Researcher: Which surface of the target does the binder cover?

Modeller: A patch of strands and neighbouring helices on a TfoX N-terminal domain-containing protein from Lysobacter, where leucines and methionines lie alongside several arginines. All structures and binding changes here are computed, not measured.

Researcher: The target sequence is MPDSKPPRHIPRDGAFSGLSMPAVAHLLADGDRIVGGIARRYGEYALVLGGRVMASTESPGMAIAMLRHARVTLSSGPVPLSIDIAPDLQLPAMEEAASEGMELEAWLAALETERRERADGRGATRQ

The starting 63-residue minibinder is MSRVEELLENFLEFLKTLDAEEAKKAKEFFIDMLKDYEGVSEKTLKKYEKEIDKAFEEILKKQ

Predicted starting complex, target first:
Amino acid sequence: MPDSKPPRHIPRDGAFSGLSMPAVAHLLADGDRIVGGIARRYGEYALVLGGRVMASTESPGMAIAMLRHARVTLSSGPVPLSIDIAPDLQLPAMEEAASEGMELEAWLAALETERRERADGRGATRQ
Amino acid sequence: MSRVEELLENFLEFLKTLDAEEAKKAKEFFIDMLKDYEGVSEKTLKKYEKEIDKAFEEILKKQ
Repeated sequence: MPDSKPPRHIPRDGAFSGLSMPAVAHLLADGDRIVGGIARRYGEYALVLGGRVMASTESPGMAIAMLRHARVTLSSGPVPLSIDIAPDLQLPAMEEAASEGMELEAWLAALETERRERADGRGATRQ
Repeated sequence: MSRVEELLENFLEFLKTLDAEEAKKAKEFFIDMLKDYEGVSEKTLKKYEKEIDKAFEEILKKQ
């Protein structure tokens, strides 16, 4: 049986408790356990996993795209992940998309496509 | 400490909190993020991929 318990050393609650600013999105395990998210800090959006900043960006759209990538990559059958995005992140991302002439979902899809193309071009998986 | 070096340290500390299956997925995620990060040369990317692989092997040895 795979380990069905919450990860032993990942904070289950208070993934943002060591940070001085509120979360604007959560990455949730099993629908309710906070394992990460996006925090707003110093004019940036920071991806947080296990109470630690893993990436940051000034772009709210890129913050959502990074969070979506984390959800897809880190999800498993025993521990599905989901995302909850607050208006404090969603609204700026919609404004950013609009400045690109796009609906939010189209903008996020474009960002994901660019990421995949960059990853393919850096030689990670040929064939 | 550069921004990329700080992020690498945070990722390595995160890996230490995970079991082997979780660490395998987290390794894949972070390598993907490094490949997407502007300002990281191919030389630096390969160096950090090796550091991540080494940390992952250490986790496996502790199992």

Each variant is made from, and compared with, the best design so far, the incumbent. Mutations are in the binder, and the contact partners we name are the target's.

Phe14 in helix 1 rests on target Leu49, Gly50 and Met54, and Phe29 in helix 2 on Leu47, Leu49, His69, Ala70 and Thr73. How does Phe14Ile/Phe29Thr affect the favourability of binding?

Modeller: It is predicted to fall sharply, leaving no reliable placement. Smaller side chains probably cover this hydrophobic surface poorly, though the two effects cannot be separated.

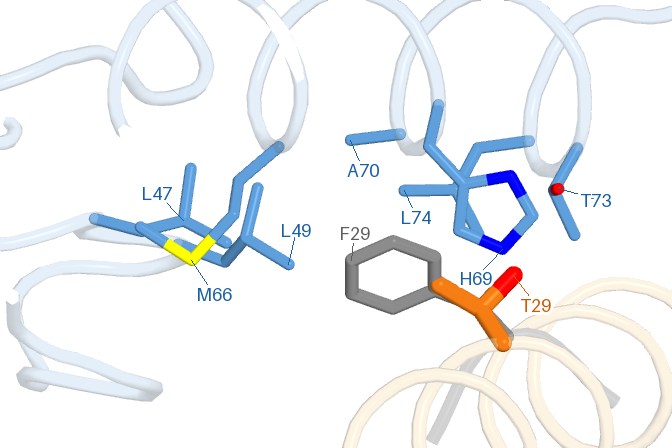
Phe29Thr on the earlier pose near target Leu47, Leu49 and His69, with the old side chain gray, the new orange and target residues blue. These views use one predicted model apiece and draw its polar contacts as dashes; the text counts only contacts that most of the models share.

Researcher: Asn10 in helix 1 touches Arg52 and hydrogen-bonds to the Val53 backbone. Would you expect Asn10Asp to destabilise the complex?

Modeller: Yes, severely, and no convincing binding mode is predicted. Aspartate lacks the amide's hydrogen-bond donor, which that backbone probably needs.

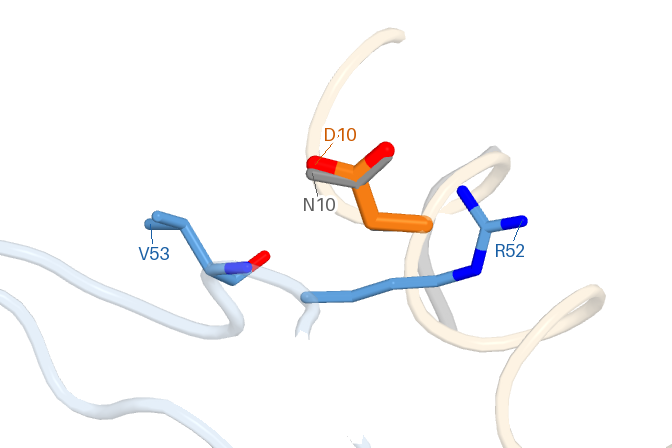
Asn10Asp on the earlier pose, beside target Arg52 and Val53.

Researcher: Evaluate Arg3Lys/Glu22Ala/Asp32Glu/Asp36Glu. Arg3 in helix 1 grazes Glu44 and Ser56. In helix 2, Glu22 has no steady partner, Asp32 brushes His69 and Arg115, and Asp36 forms a salt bridge with Arg118.

Modeller: It probably underperforms the incumbent, and its placement is uncertain. The contacting residues keep their charges, so altered reach may matter.

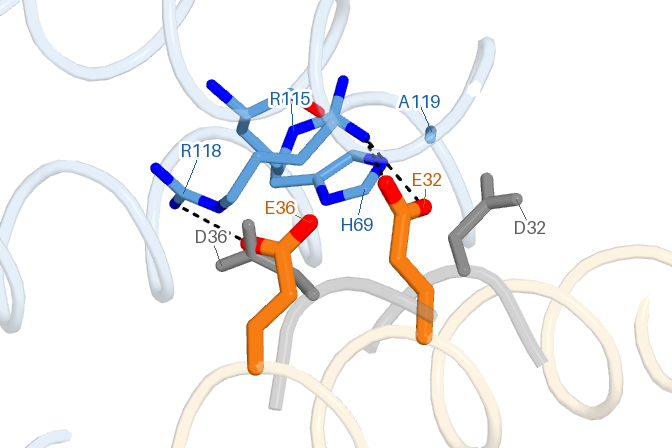
Asp36Glu and Asp32Glu near target His69, Arg115 and Arg118.

Researcher: In helix 1, Leu7 lies against Val53, Met54 and Ala55, Phe11 touches Met54, and Thr17 has no lasting contact. Lys25 in helix 2 skims Thr73 through Ser76. True or false: Leu7Ile/Phe11Tyr/Thr17His/Lys25Gln would cost binding.

Modeller: True, the predicted loss is large, with no dependable pose. Altered branching or an added hydroxyl might disturb packing around target Met54.

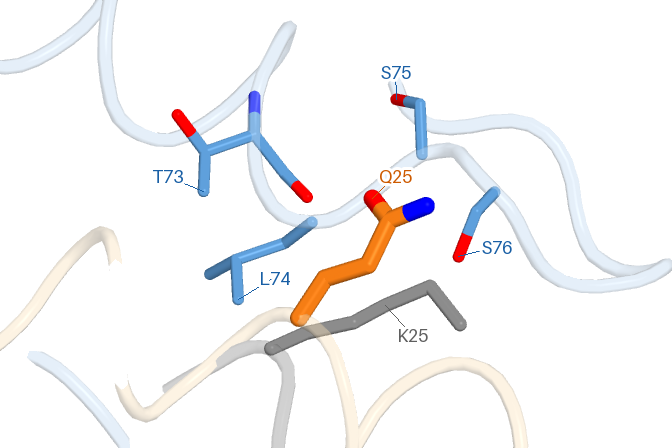
Lys25Gln beside target Thr73 through Ser76.

Researcher: Phe14Tyr/Lys25Thr/Ala26Tyr/Asp32Glu changes the ring on Leu49 and Met54 and three light contacts from helix 2, including Ala26's with Leu74. What happens to the favourability of binding?

Modeller: It drops steeply in the prediction, and the binder has no clear position. Either tyrosine could crowd the interface, but neither is isolated.

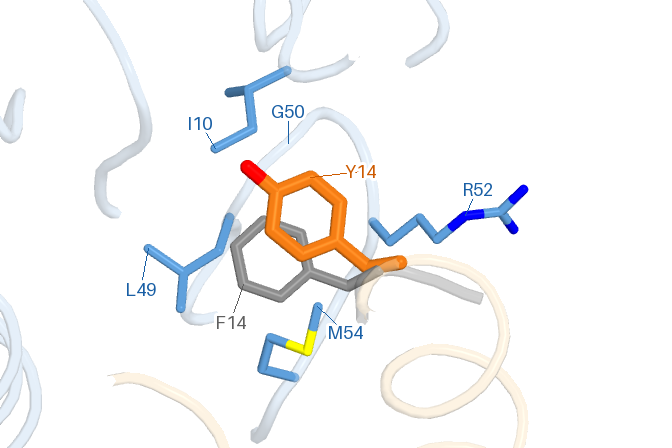
Phe14Tyr on the earlier pose, near target Leu49, Gly50 and Met54.

Researcher: Phe11 touches Met54, while Glu42 in helix 3 pairs with Arg122. Would Phe11Val/Glu42Tyr destabilise the complex?

Modeller: Yes, it is likely much less stable, and no trustworthy arrangement emerges. Shrinking a hydrophobic side chain and removing a charge could both contribute.

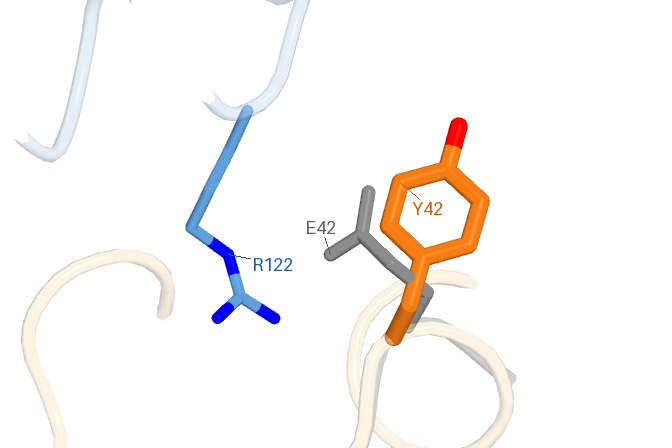
Glu42Tyr on the earlier pose, beside target Arg122.

Researcher: How does Glu13Asp/Asp19Gln/Glu22Lys/Asp32Glu compare with the incumbent? Glu13 in helix 1 leans on Arg52, loop residue Asp19 and Glu22 lack steady partners, and Asp32 brushes His69 and Arg115.

Modeller: It probably does worse. Asp13 keeps its contact, Lys22 grazes Ser56, Glu32 hydrogen-bonds to His69, and binder Asp36 gains bonds to Arg115 and Arg118. However, binder Glu42 loses its bridge to Arg122, which may help offset those gains.

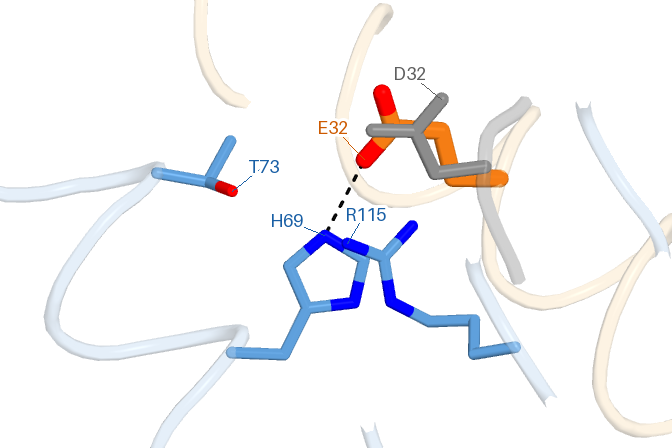
Asp32Glu near target His69, Thr73 and Arg115.

Researcher: Arg3 only grazes Glu44 and Ser56, and Glu42 bridges to Arg122. How does Arg3Tyr/Glu42Asp affect the favourability of binding?

Modeller: It is predicted to rise, making this the incumbent. Tyr3 hydrogen-bonds to Ser56's backbone and side chain, and Asp42 keeps the bridge. Binder Lys35 gains contact with Ala119, and binder Ser41 a backbone hydrogen bond to Arg122. The Ser56 bonds plausibly help, though either mutation could be responsible.

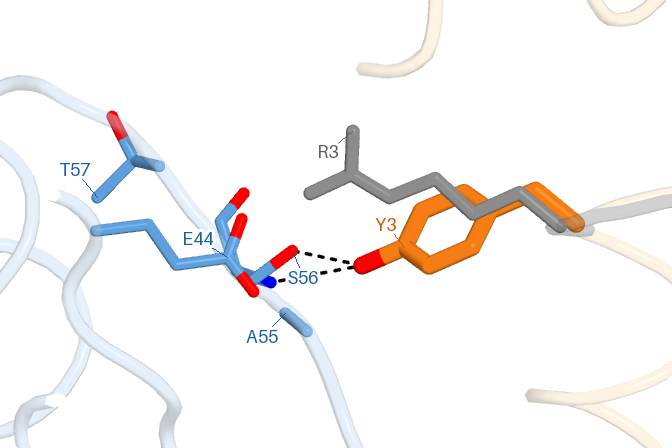
Arg3Tyr near target Glu44, Ala55 and Ser56.

Researcher: Phe14 covers Leu49, Gly50 and Met54, and Glu28 in helix 2 skims Thr73. Loop residue Ser41 bonds to Arg122, which Leu45 in helix 3 just reaches. Would Phe14His/Glu28Asp/Ser41Gly/Leu45Val destabilise the complex?

Modeller: Yes, probably greatly, and the pose is unresolved. Polar histidine may suit the hydrophobic patch poorly, and glycine may loosen the loop.

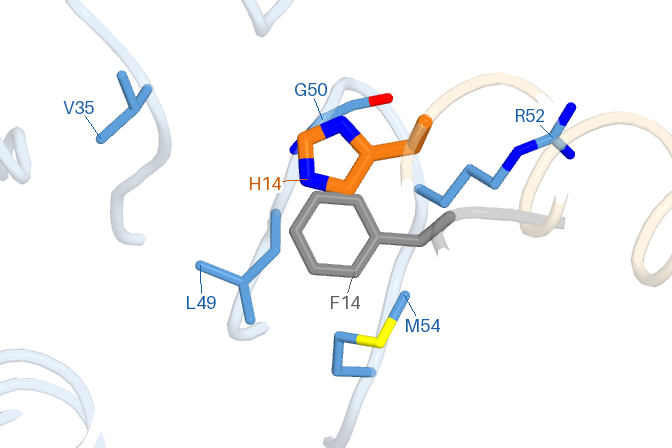
Phe14His on the earlier pose, near target Leu49, Gly50 and Met54.

Researcher: Evaluate Leu7Tyr, where the leucine lies along Val53, Met54 and Ala55.

Modeller: It probably underperforms the incumbent. Tyr7 keeps that packing and hydrogen-bonds to Ser56, but binder Tyr3 loses its bond there, and binder Ser41 and Asp42 lose theirs to Arg122. The tyrosines may compete for one partner.

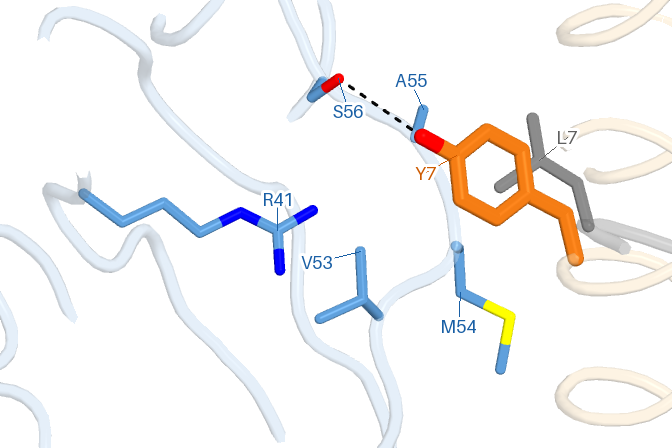
Leu7Tyr beside target Val53 through Ser56.

Researcher: Asp32 now lightly touches His69, Arg115 and Arg126. How does Asp32Glu alone compare?

Modeller: It likely falls short of the incumbent, despite a hydrogen bond to His69 and a salt bridge with Arg115. The contacts do not explain this.

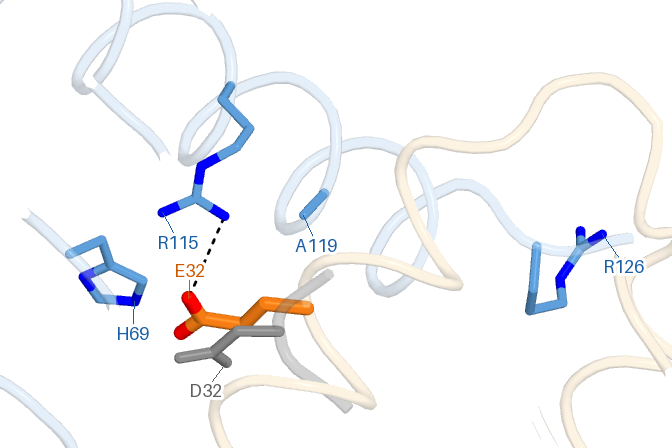
Asp32Glu near target His69, Arg115 and Arg126.

Researcher: Met33 in helix 2 rests on Ala55. True or false: Met33Leu would cost binding.

Modeller: False, it gains predicted binding and is carried forward. Leu33 sits against Met54 instead. A branched, less flexible side chain may fit this hydrophobic surface with less loss of freedom.

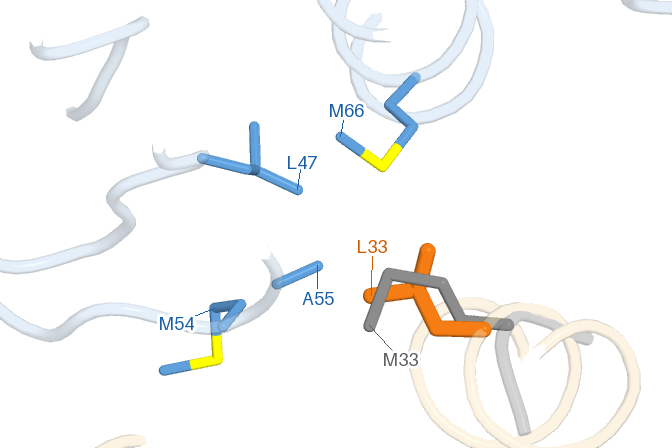
Met33Leu among target Leu47, Met54, Ala55 and Met66.

Researcher: Phe11 contacts Met54, and Leu45 grazes Arg122. Does Phe11Met/Leu45Phe make binding more or less favourable?

Modeller: Much less, by prediction. Both contacts persist, but the binder shifts and its Phe30 meets Leu49. The original side chains may help hold the helices in a better orientation.

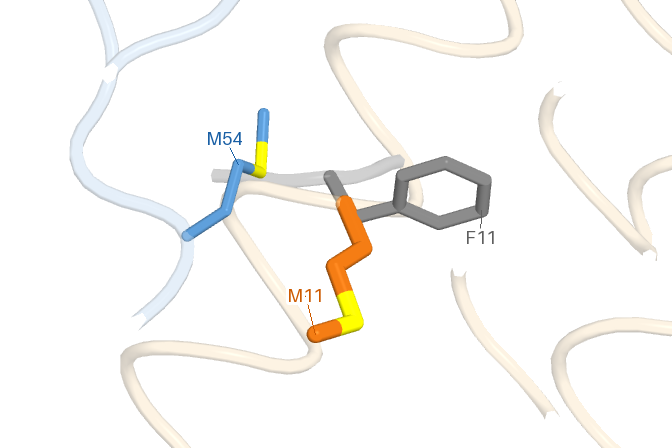
Phe11Met beside target Met54.

Researcher: Tyr3 bonds to Ser56, Phe29 spans the patch around Leu47 and Ala70, and both Tyr37 in helix 2 and Leu45 brush Arg122. Would Tyr3Met/Phe29Val/Tyr37Ala/Leu45Phe destabilise the complex?

Modeller: Yes, a large loss is expected, with no credible placement. Removing Phe29's broad packing is one plausible cause among several.

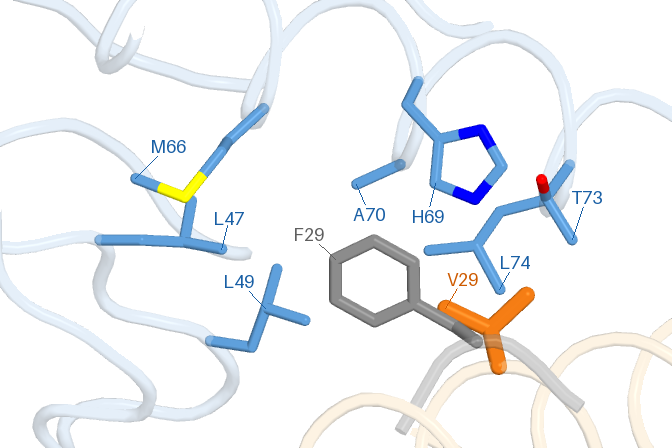
Phe29Val near target Leu47, Leu49, His69 and Ala70.

Researcher: Evaluate Asn10Val/Phe29Tyr/Tyr37Trp/Asp42Glu. Asn10 bonds to the Val53 backbone, Phe29 fills that same patch, Tyr37 brushes Arg122 and Asp42 pairs with it.

Modeller: It probably trails the incumbent badly, and its position is unclear. Valine cannot make asparagine's side-chain hydrogen bond, which fits the Asn10Asp result, although the larger rings may also interfere.

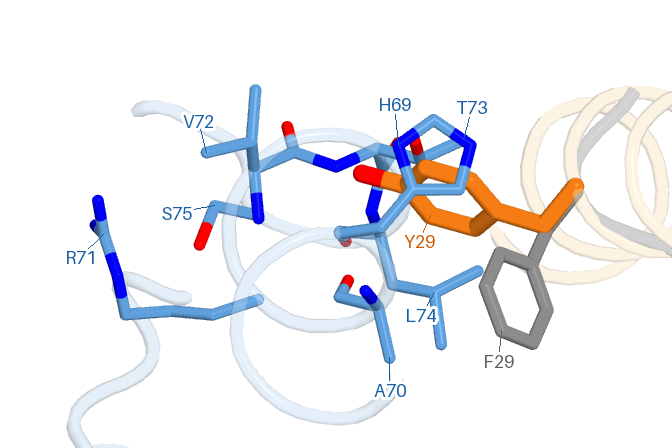
Phe29Tyr on the earlier pose, near target His69, Ala70 and Thr73.

Researcher: True or false: Phe14Tyr alone, changing the ring over Leu49, Gly50 and Met54, would cost binding.

Modeller: True, modelled binding falls sharply and no reliable pose remains. This version of the binder seems unable to accommodate the added hydroxyl.

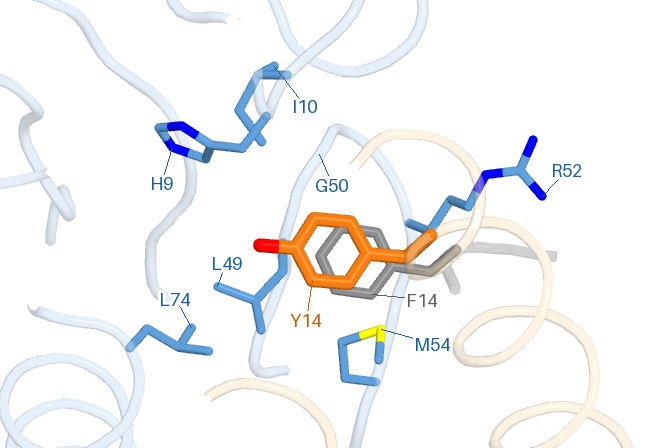
Phe14Tyr near target Leu49, Gly50 and Met54.

Researcher: Tyr3 bonds to Ser56, Leu7 touches Val53 and Met54, Phe14 covers its usual patch, and Glu38 in helix 2 has no steady partner. How does Tyr3Arg/Leu7Tyr/Phe14Tyr/Glu38Leu affect the favourability of binding?

Modeller: It goes up in the prediction, and this becomes the incumbent. Tyr7 lies along Val53 to Ala55 and hydrogen-bonds to Ser56's backbone and side chain. Arg3 pairs with Glu44, though close to the like-charged Arg41. Tyr14 keeps phenylalanine's contacts, and Leu38 grazes Met54 and Ala55. Binder Leu33 gains Leu47 and Met66, binder Asp36 switches its bridge from Arg118 to Arg115, and binder Ser41 and Asp42 lose their bonds to Arg122.

Leu7Tyr and Phe14Tyr each hurt alone, so context matters. Removing Tyr3 may free target Ser56 for Tyr7, but the contacts do not explain why Tyr14 is now tolerated.

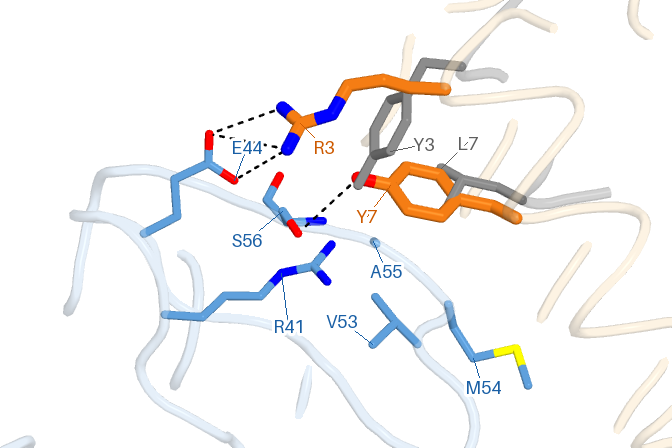
Leu7Tyr and Tyr3Arg near target Arg41, Glu44, Met54 and Ser56.

Researcher: Glu13 leans on Arg52, Tyr14 on Leu49, Gly50 and Met54, and Glu28 on Thr73, while Asp32 now hydrogen-bonds to His69. Would Glu13Met/Tyr14Leu/Glu28Leu/Asp32Glu destabilise the complex?

Modeller: No, stability likely stays about the same, so the incumbent remains. The contacts persist, except that Leu14 misses Gly50. In this setting, position 14 apparently does not need a ring.

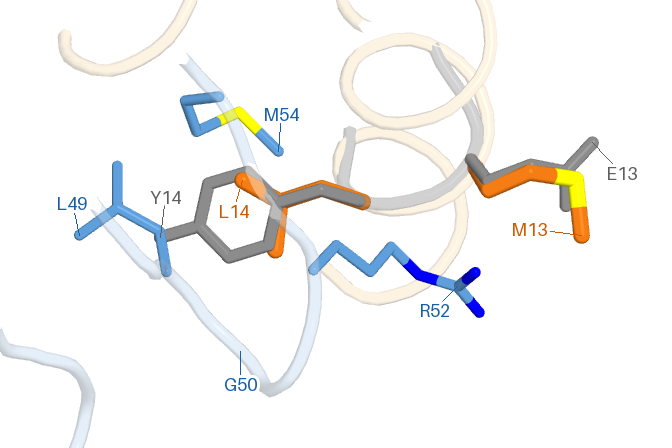
Tyr14Leu and Glu13Met near target Leu49, Gly50, Arg52 and Met54.

Researcher: Which design is best overall?

Modeller: The one carrying Leu7Tyr/Phe14Tyr/Met33Leu/Glu38Leu/Glu42Asp, with Arg3 restored. It is predicted to bind far better than the start, with a confidently modelled interface. Its sequence is MSRVEEYLENFLEYLKTLDAEEAKKAKEFFIDLLKDYLGVSDKTLKKYEKEIDKAFEEILKKQ

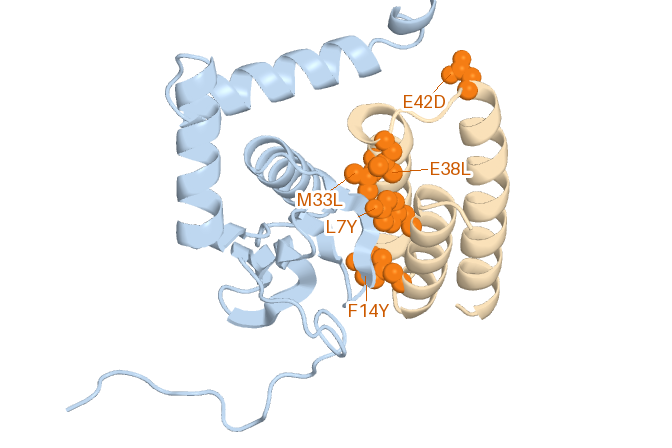
The final complex, with the target pale blue, the binder pale orange and side chains that differ from the start as orange spheres.

Researcher: What does this target want from a binder?

Modeller: The predictions favour hydrophobic cover over target Leu47, Leu49, Met54 and the adjoining helix. On the binder, that means phenylalanine at 11 and 29, although neither was changed alone, and leucine at 33. Position 14 suits a large, mostly nonpolar side chain, with tyrosine and leucine tolerated only alongside other mutations.

Around that core, they favour Asn10 bonding to the target's Val53 backbone and a single tyrosine engaging target Ser56, best seen as Tyr7 with Arg3 paired to target Glu44. In helix 2, binder Asp32 meets His69, Asp36 pairs with Arg115, and Tyr37 covers Met62 and Met66. The bridge to target Arg122 appears dispensable.

They argue against replacing Asn10, shrinking the rings at 11 and 29, placing tyrosines at both 3 and 7, or lengthening Asp32 simply to add contacts.